Sixteen Rounds Against a RidA Family Protein: Worked Problems

Target, a RidA family protein from Catenulispora, possibly one domain of it: MNDDNLTLLNPPGLHPTSGYAHVTIAPAGRTAHLAGLCPLDADEKVVSPDLFAQIDQLVANGLTILRAAGARPEDVVRSVIYVVSDQSTTLAAAWEHLMASALAPALRTASTLLGVAALGYGGQLVEVDLTAALAE
Starting binder, an antibody Fv with its heavy and light variable domains: VH: EVQLVESGGGLVQPGGSLRLSCAASGFTDDIYVMHWVRQAPGKGLEWVASILPNQDYTSYADSVKGRFTISADTSKNTAYLQMNSLRAEDTAVYYCARQTLIYQGGKFSKAMAYWGQGTLVTVSS VL: DIQMTQSPSSLSASVGDRVTITCRASQSIKYYLAWYQQKPGKAPKLLIYSADKLLSGVPSRFSGSRSGTDFTLTISSLQPEDFATYYCQQGLRSINTFGQGTKVEIK

Computed backbone of the complex, before any changes:
């Protein structure tokens, strides 16, 4: 609980955002850098060919990793979302599904949404990179 | 203007092989799942196999594992089902179906929204 | 594996009747359930996706609902063109499963 310690800036004269912030300023302190969140089960297998089912597993994995780091989704200061697609409608669908998930508070800060040609695991359609600010 | 057309069905003896094709036209999406679903005469729908093209991801029903292989050639917009070691119980109409993105009511979803008309495979002595 | 138990296997009804078809999943599939209609000699046709979303162009007398692992397709006032076989299908993970189907026949 520190939606209180992050400063979110949306300067006037810039485009309205879709739930993210133009700038996130974190206080001085320790930072948790998560390895890319992947839609893998415990056997290192991509769980489904379906993008939304992959996001669901990725979200569960992310919550587990954040908790192990001593962080909550609202402690995330920056996110990067990678989607295997060259179509903005598919990227928007991934964003919308993430914004409807338990990781949604992590997306209220600075965020980048990218289409990519491929990701590291066979069948992998999505990956999310999170950085969190830890409480002192 | 989107269309899926199956071909390659026919009569084959037990132990034989067939290759089915599913030609897609008019689709513009780059992420989709192709499925094969079969229906034996007078019976229900049975999912057979799925492929996420170009992503090294396939899955199979237990009833066909080791005998059937799903593949795709995205340059030809075509998915395939190679059926080996055919048995009488493989007799069915084989449909291809495309799982694609649906945008409706301000929300995105995915479902098997498009189906071909099917191709009949008969395995009989 | 996830099993889909569809009931009833068949029913007889009259035009204008309210018809309810149920699918139960053997474990949570969230809302990744679809309903299809199939008429004799034709390919299946998607009606409902994501448990309760009506595909554009499908008549509003069709609706879907979810309670936990129980899913219901309802036809509020059966029409002559609705006599068909209906299937549910789950697709949460790599394996897809159809229910065995429900044949809706004229009484």
């Amino acid at each position: 609980m520190n939606d209180d310690n992050l400063t979110l800036l949306n300067p006037p004269g810039l485009h309205p955002t879709s739930g993210y912030a133009h700038v996130t300023i974190a206080p001085a302190g320790r930072t948790a850098h998560l390895a890319g969140l992947c839609p893998l089960d415990a056997d290192e297998k991509v769980v489904s060919p379906d993008l939304f089912a992959q996001i669901d597993q990725l979200v569960a994995n992310g919550l587990t990793i954040l908790r192990a780091a001593g962080a909550r989704p609202e402690d995330v200061v920056r996110s990067v979302i990678y989607v295997v697609s060259d179509q903005s409608t598919t990227l928007a669908a991934a964003w919308e599904h993430l914004m409807a998930s338990a990781l949604a508070p992590a997306l209220r800060t600075a965020s980048t949404l990218l289409g990519v040609a491929a990701l590291g695991y066979g069948g992998q359609l999505v990956e999310v990179d999170l950085t969190a600010a830890l409480a002192e | 203007e989107v269309q899926l057309v199956e071909s390659g069905g026919g009569l084959v003896q037990p132990g034989g092989s067939l290759r089915l094709s599913c030609a897609a036209s008019g689709f513009t999406d780059d992420i989709y799942v192709m499925h094969w679903v079969r229906q034996a005469p007078g019976k229900g729908l049975e999912w057979v196999a799925s492929i996420l093209p170009n992503q090294d991801y396939t899955s199979y029903a237990d009833s066909v594992k080791g005998r059937f292989t799903i593949s795709a050639d995205t340059s030809k917009n075509t998915a395939y089902l190679q059926m080996n070691s055919l048995r009488a119980e493989d007799t069915a109409v084989y449909y291809c179906a495309r799982q694609t993105l649906i945008y409706q009511g301000g929300k995105f979803s995915k479902a098997m929204a498009y189906w071909g008309q099917g191709t009949l495979v008969t395995v009989s002595s | 594996d996830i099993q889909m138990t569809q009931s009833p296997s068949s029913l007889s009804a009259s035009v204008g009747d309210r018809v309810t078809i149920t699918c139960r999943a053997s474990q949570s599939i969230k809302y990744y359930l679809a309903w299809y209609q199939q008429k004799p000699g034709k390919a299946p046709k998607l009606l409902i996706y994501s448990a309760d979303k009506l595909l554009s162009g499908v008549p509003s007398r069709f609706s879907g609902s979810r309670s936990g692992t129980d899913f219901t397709l309802t036809i509020s006032s059966l029409q002559p063109e609705d006599f068909a076989t209906y299937y549910c299908q789950q697709g949460l993970r790599s394996i897809n499963t159809f229910g065995q189907g429900t044949k809706v026949e004229i009484k």

Binder residues carry "heavy" or "light" and are numbered sequentially along each chain; target residues are called the target's. Every verdict on binding comes from a computed estimate of the interface, and the structures are modelled too; nothing here is measured.

The site combines two helical stretches (the target's L51 to D56 and T89 to H97), V84 on a strand, and loops at V46 to D50, S85 to Q87 and G122 to L125. It offers greasy patches, exposed backbone and several acidic side chains. In the starting model, the heavy chain covers most of it, while the light chain reaches the target's V47 and D56. Each round makes two swaps in the current lead, which changes only when a round improves on it.

1. Problem: Heavy T28 makes a backbone hydrogen bond to the target's Q87, and light K30 lies near the target's D56 with little contact. Should I expect heavy T28->H with light K30->R to leave predicted binding intact, or change it? Solution: Leave it intact, by prediction; the current lead stays. Heavy H28 keeps the backbone bond, and light R30 now packs on D56 and forms a salt bridge with it. Opposite charges suit each other, but the new bridge probably adds little overall.

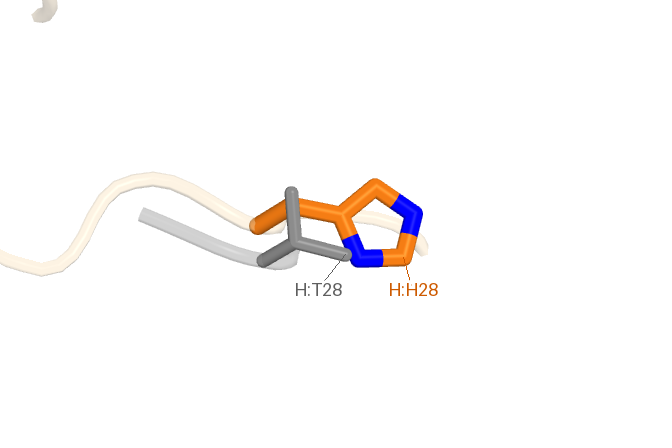
Close-up of heavy T28->H, old side chain gray and new one orange; no target residue (these would be blue) is close enough to be drawn. Dashes in these pictures mark polar contacts in a single prediction; a bond that most other predictions lack is treated as absent in the text.

2. Problem: Heavy D29 grazes the target's Q87, while heavy L101 rests against the target's A93. Do heavy D29->W and heavy L101->F disrupt the modelled association with the target? Solution: Yes, association is predicted to be strongly disrupted, and the lead is unchanged. The model gives no trustworthy arrangement, so there are no new contacts to read. Both new side chains are bulky aromatics, and one or both may fit poorly; the round cannot say which.

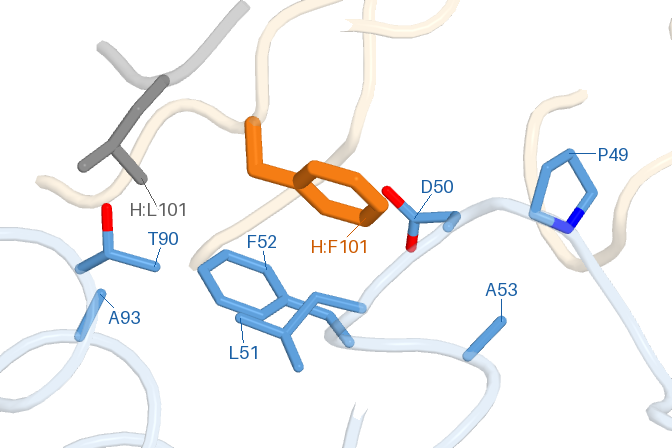
Close-up of heavy L101->F, laid onto the earlier design's pose, with the target's P49, D50, L51, F52, A53, T90 and A93.

3. Problem: Heavy L52 packs against the target's P49, G123 and L125; light K30 sits loosely by the target's D56. What do heavy L52->H and light K30->M do to the predicted affinity? Solution: They lower it greatly, by prediction, so neither swap is kept. No dependable pose emerges. Histidine is more polar than leucine and may replace its greasy contact poorly, while methionine gives up lysine's positive charge near D56. The two effects remain tangled.

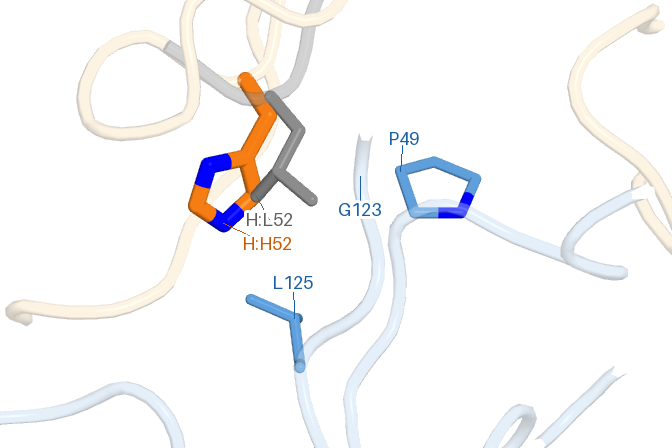
Close-up of heavy L52->H with the target's P49, G123 and L125.

4. Problem: Heavy D56 lightly meets the target's G122 and G123, and light L92 lightly meets the target's S48 and A53. Quick sanity check on heavy D56->H with light L92->S: predicted gain, loss or wash? Solution: Wash, by prediction; the current lead stands. Both new residues keep the same light contacts. Elsewhere, heavy Q55 stops packing on the target's G123 and light R93 on its V47, apparently at little cost. Neither swapped residue had much contact to lose, which may be why so little changes.

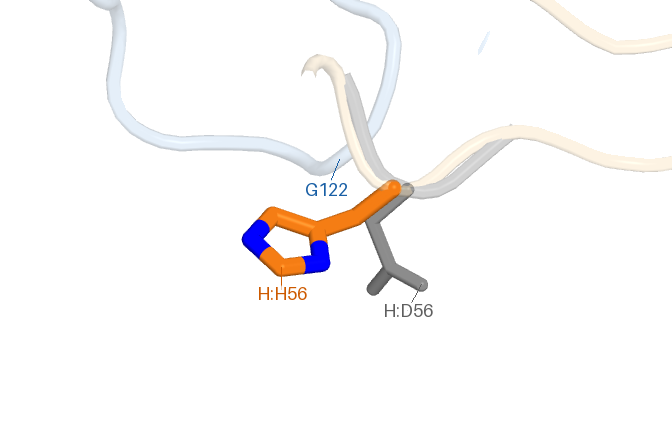
Close-up of heavy D56->H with the target's G122.

5. Problem: Heavy T28 holds its backbone hydrogen bond to the target's Q87, and heavy G106 brushes the target's E96. What is the likely effect of heavy T28->S with heavy G106->Y? Solution: Likely a loss in predicted binding, a plain one; the lead does not move. Heavy S28 retains the backbone bond, but heavy Y106 finds no steady partner on the target. Heavy Q55 and light R93 lose the same packing as in round 4, where predicted binding held, so the contacts do not explain this result.

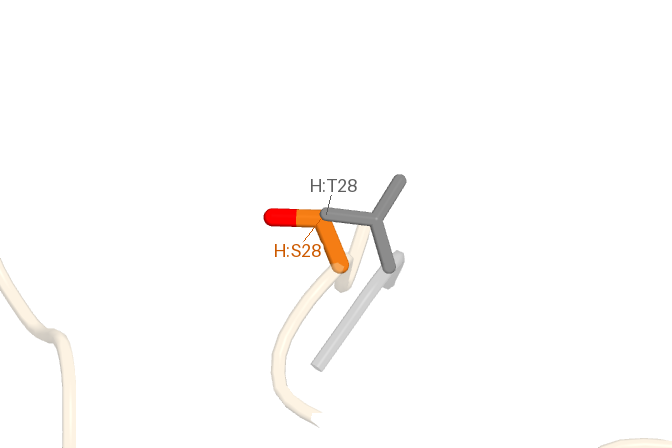
Close-up of heavy T28->S; no target residue is close enough to be drawn.

6. Problem: Heavy I31 packs on the target's T90 and L125, and light Y32 hydrogen-bonds to the target's D56. After heavy I31->F and light Y32->S, is predicted binding going down? Solution: Yes, it is predicted to go down, and far; the current lead remains. The modelled interface is too uncertain to list contacts. Serine keeps a hydroxyl but is much shorter than tyrosine, so it may not reach D56. Phenylalanine's larger ring could also be at fault.

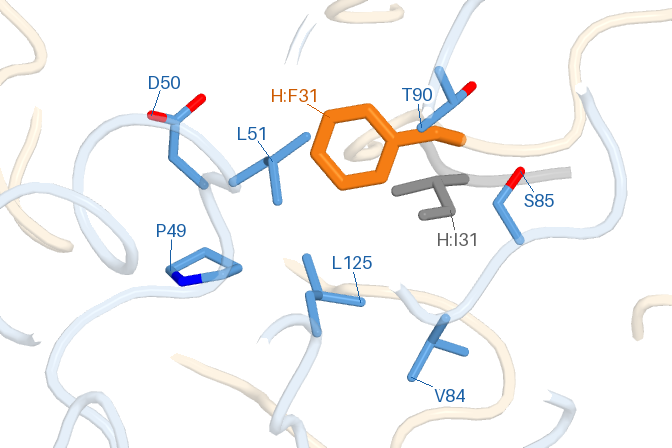
Close-up of heavy I31->F with the target's P49, D50, L51, V84, S85, T90 and L125.

7. Problem: Heavy D30 hydrogen-bonds to the target's S85 and to the backbone of its D86, despite the like charge of D86, and packs on S85 and Q87. Heavy Y57 packs on the target's V46, S48, P49 and G123. Should I expect heavy D30->S with heavy Y57->E to leave predicted binding intact, or change it? Solution: Change it, for the much worse by prediction; both swaps are dropped. The model does not commit to an interface. Glutamate replaces a broad aromatic surface with a charge, a poor trade beside V46 and P49, though the loss of D30 may matter as much.

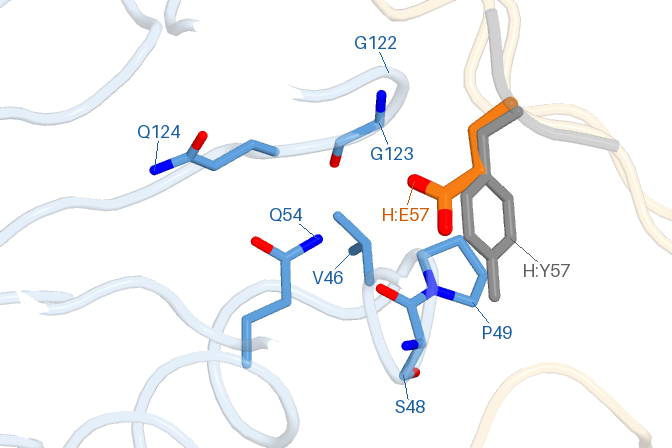
Close-up of heavy Y57->E, laid onto the earlier design's pose, with the target's V46, S48, P49, Q54, G122, G123 and Q124.

8. Problem: Heavy K110 packs on the target's D50 and F52, and light L92 has only faint contact with the target's S48 and A53. Do heavy K110->L and light L92->P disrupt the modelled association? Solution: No, association is predicted to be promoted, and this pair becomes the current lead. Heavy L110 packs on D50, F52 and also the target's L51, which heavy I31 now reaches too. Light P92 makes a backbone hydrogen bond to S48. Heavy Y57 lets go of V46, and light R93 of V47. Leucine probably suits the greasy L51 and F52 better than lysine does, but the swaps are not separated.

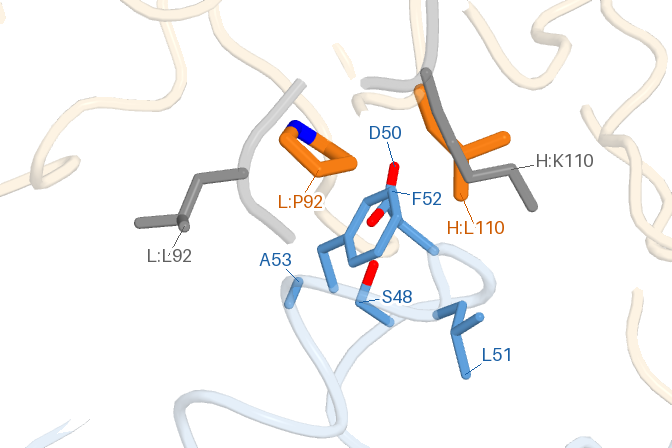
Close-up of heavy K110->L and light L92->P with the target's S48, D50, L51, F52 and A53.

9. Problem: In the new lead, heavy L52 still packs on the target's P49, G123 and L125, while light Y32 packs on the target's A53 and hydrogen-bonds to its D56. What do heavy L52->M and light Y32->A do to the predicted affinity? Solution: They lower it greatly, by prediction, and the round 8 design stays in front. Heavy M52 keeps all three contacts. Light A32 has no steady contact, and neighboring light Y31 loses its own hydrogen bond to D56. Alanine lacks both ring and hydroxyl, so the light swap is the likelier culprit, though not a proven one.

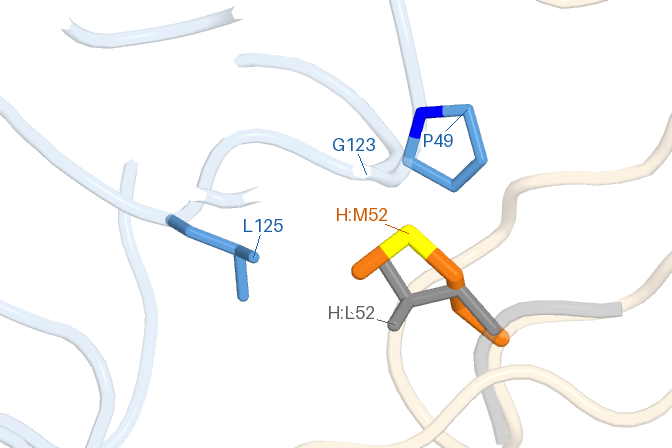
Close-up of heavy L52->M with the target's P49, G123 and L125.

10. Problem: Heavy L52 touches the target's P49, G123 and L125; light S94 just meets the target's V47. Quick sanity check on heavy L52->W with light S94->R: predicted gain, loss or wash? Solution: Loss, and a large one by prediction; the lead holds. Heavy W52 packs on P49, G123 and the target's S48 but leaves L125. Heavy Q55 loses its backbone-to-backbone hydrogen bond with G123 and its packing on L125. New backbone hydrogen bonds, from light R94 to V47 and heavy F108 to the target's E96, do not compensate, nor does light Y32's packing on D56. Tryptophan's bulk may be pushing this region out of place.

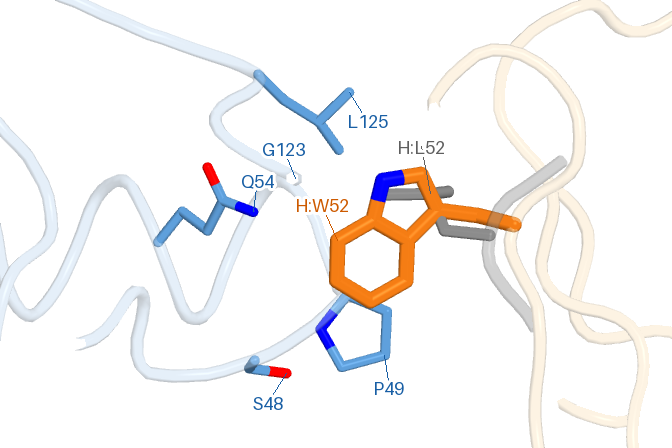
Close-up of heavy L52->W with the target's S48, P49, Q54, G123 and L125.

11. Problem: Heavy L52 has its usual three partners, the target's P49, G123 and L125, and heavy L101 packs on the target's F52 and A93. What is the likely effect of heavy L52->R with heavy L101->M? Solution: Likely a plain loss in predicted binding, so the lead is kept. Heavy R52 drops G123; heavy M101 trades F52 for the target's T90. Heavy D30 loses its packing on S85 and its bond to the backbone of D86, and heavy I31 leaves L51. A charged arginine is probably a poor stand-in for leucine among greasy neighbors.

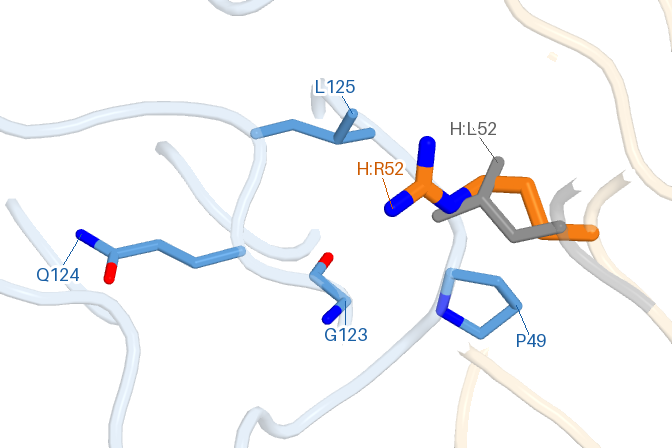
Close-up of heavy L52->R with the target's P49, G123, Q124 and L125.

12. Problem: Heavy L52 packs on the target's P49, G123 and L125, and heavy Y57 on its S48, P49 and G123. After heavy L52->I and heavy Y57->P, is predicted binding going down? Solution: Yes, it is predicted to fall a long way, and the lead survives. No reliable pose is available. Isoleucine is as greasy as leucine, so polarity cannot explain that half; proline, however, lacks tyrosine's aromatic ring, which may leave P49 less well covered.

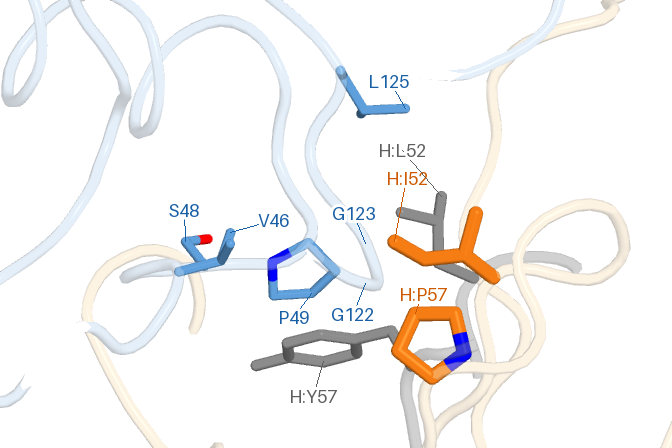
Close-up of heavy L52->I and heavy Y57->P with the target's V46, S48, P49, G122, G123 and L125.

13. Problem: Heavy L52 contacts the target's P49, G123 and L125, and heavy L101 its F52 and A93. Should I expect heavy L52->M with heavy L101->Y to leave predicted binding intact, or change it? Solution: Change it, for the much worse by prediction; the lead is untouched. Heavy M52 misses G123. Heavy Y101 gains the target's L51 and T90 and keeps F52, but loses A93. Around them, heavy I31 leaves L51, heavy Y57 leaves S48 and heavy F108 stops packing on E96. The larger tyrosine may be crowding its neighbors.

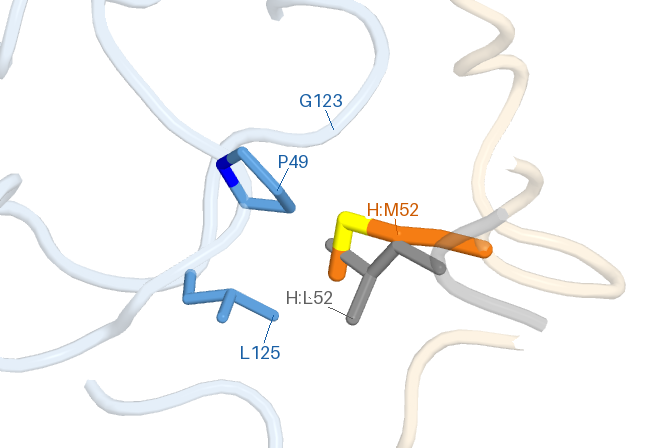
Close-up of heavy L52->M with the target's P49, G123 and L125.

14. Problem: Heavy L52 packs on the target's P49, G123 and L125; light Y32 packs on its A53 and hydrogen-bonds to its D56. Do heavy L52->D and light Y32->L disrupt the modelled association? Solution: Yes, it is predicted to be severely disrupted, and neither swap goes forward. The new contacts cannot be read with confidence. Aspartate brings a charge to a greasy spot, and leucine cannot hydrogen-bond to D56 through its side chain; either could contribute.

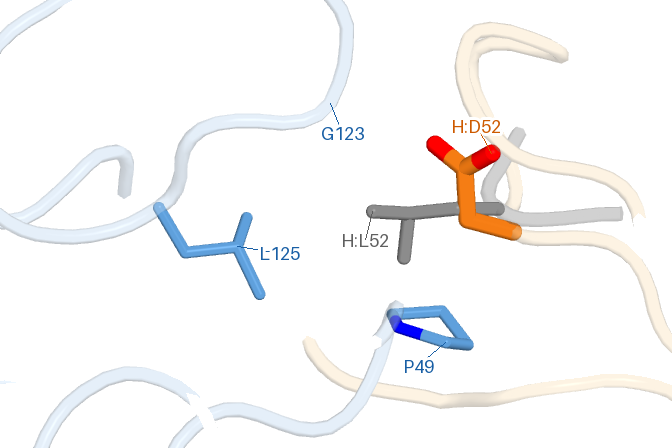
Close-up of heavy L52->D with the target's P49, G123 and L125.

15. Problem: The same two lead residues change again, heavy L52 with its contacts to the target's P49, G123 and L125, and light Y32 with its contacts to A53 and D56. What do heavy L52->F and light Y32->L do to the predicted affinity? Solution: They lower it greatly, by prediction; the lead stays put. Again the model offers no firm pose. Phenylalanine is greasy but larger than leucine, so size may count at heavy 52, while light L32 again lacks the hydroxyl.

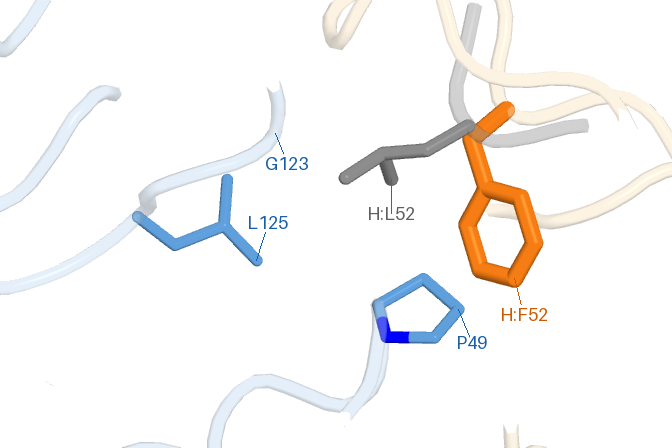
Close-up of heavy L52->F with the target's P49, G123 and L125.

16. Problem: Heavy T100 has no steady contact with the target, and heavy F108 packs on the target's F52, A93 and E96. Quick sanity check on heavy T100->S with heavy F108->Y: predicted gain, loss or wash? Solution: Gain, by prediction, and the pair becomes the current lead. Heavy S100 still touches nothing steadily, and heavy Y108 keeps A93 and E96 but gives up F52. The contacts listed do not account for the improvement, and the two swaps are not separated.

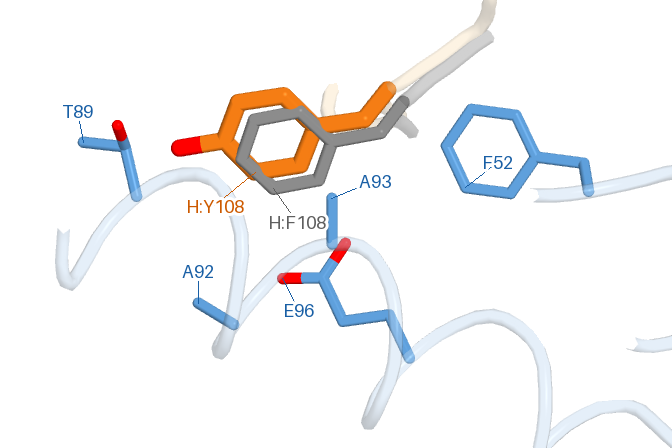
Close-up of heavy F108->Y with the target's F52, T89, A92, A93 and E96.

The overall best is the round 16 design, which carries heavy K110->L, T100->S and F108->Y with light L92->P. It is predicted to bind far better than the start, with a confidently modelled interface: VH: EVQLVESGGGLVQPGGSLRLSCAASGFTDDIYVMHWVRQAPGKGLEWVASILPNQDYTSYADSVKGRFTISADTSKNTAYLQMNSLRAEDTAVYYCARQSLIYQGGKYSLAMAYWGQGTLVTVSS VL: DIQMTQSPSSLSASVGDRVTITCRASQSIKYYLAWYQQKPGKAPKLLIYSADKLLSGVPSRFSGSRSGTDFTLTISSLQPEDFATYYCQQGPRSINTFGQGTKVEIK

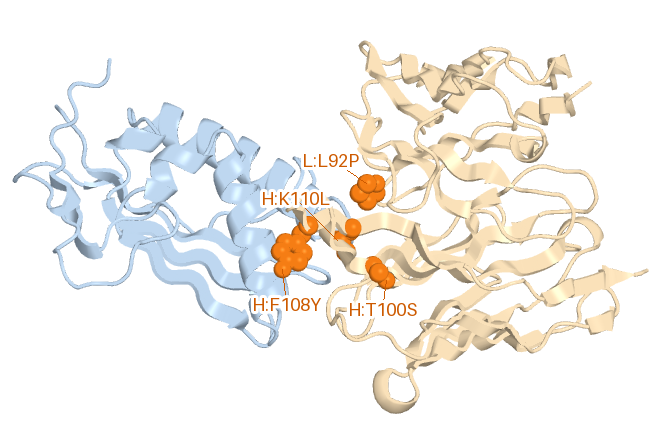
The whole final complex, target pale blue and binder pale orange, with the side chains that differ from the start as orange spheres.

What does this target want from a binder? The predictions favor leucine at heavy 52, against the target's P49, G123 and L125. Histidine, methionine, tryptophan, arginine, isoleucine, aspartate and phenylalanine all appear in losing rounds, so greasiness alone does not seem to be enough. Each had a partner swap, however, so the case is strong but not isolated.

They also favor tyrosine at light 32, beside the target's A53 and D56: serine, alanine and leucine all sit in heavily losing pairs. Leucine at heavy 101 looks worth keeping, since phenylalanine, methionine and tyrosine each came with a loss. So does tyrosine at heavy 57, where glutamate and proline did. Heavy D30 and I31 have good contacts but only one losing test apiece, both paired.

Near the target's L51 and F52, a greasy leucine at heavy 110 is favored over lysine, together with proline at light 92, whose backbone meets S48. Tyrosine at heavy 108 is favored alongside serine at heavy 100, for reasons the contacts leave open. Heavy 28 works through its backbone, so its side chain may be freer; histidine there was neutral. At light 30, arginine was tolerated beside D56, while methionine came with a large loss.

What to avoid, then, is changing heavy 52 or light 32 without strong cause, placing charge among the greasy contacts, and assuming that a larger side chain or an extra contact means tighter predicted binding.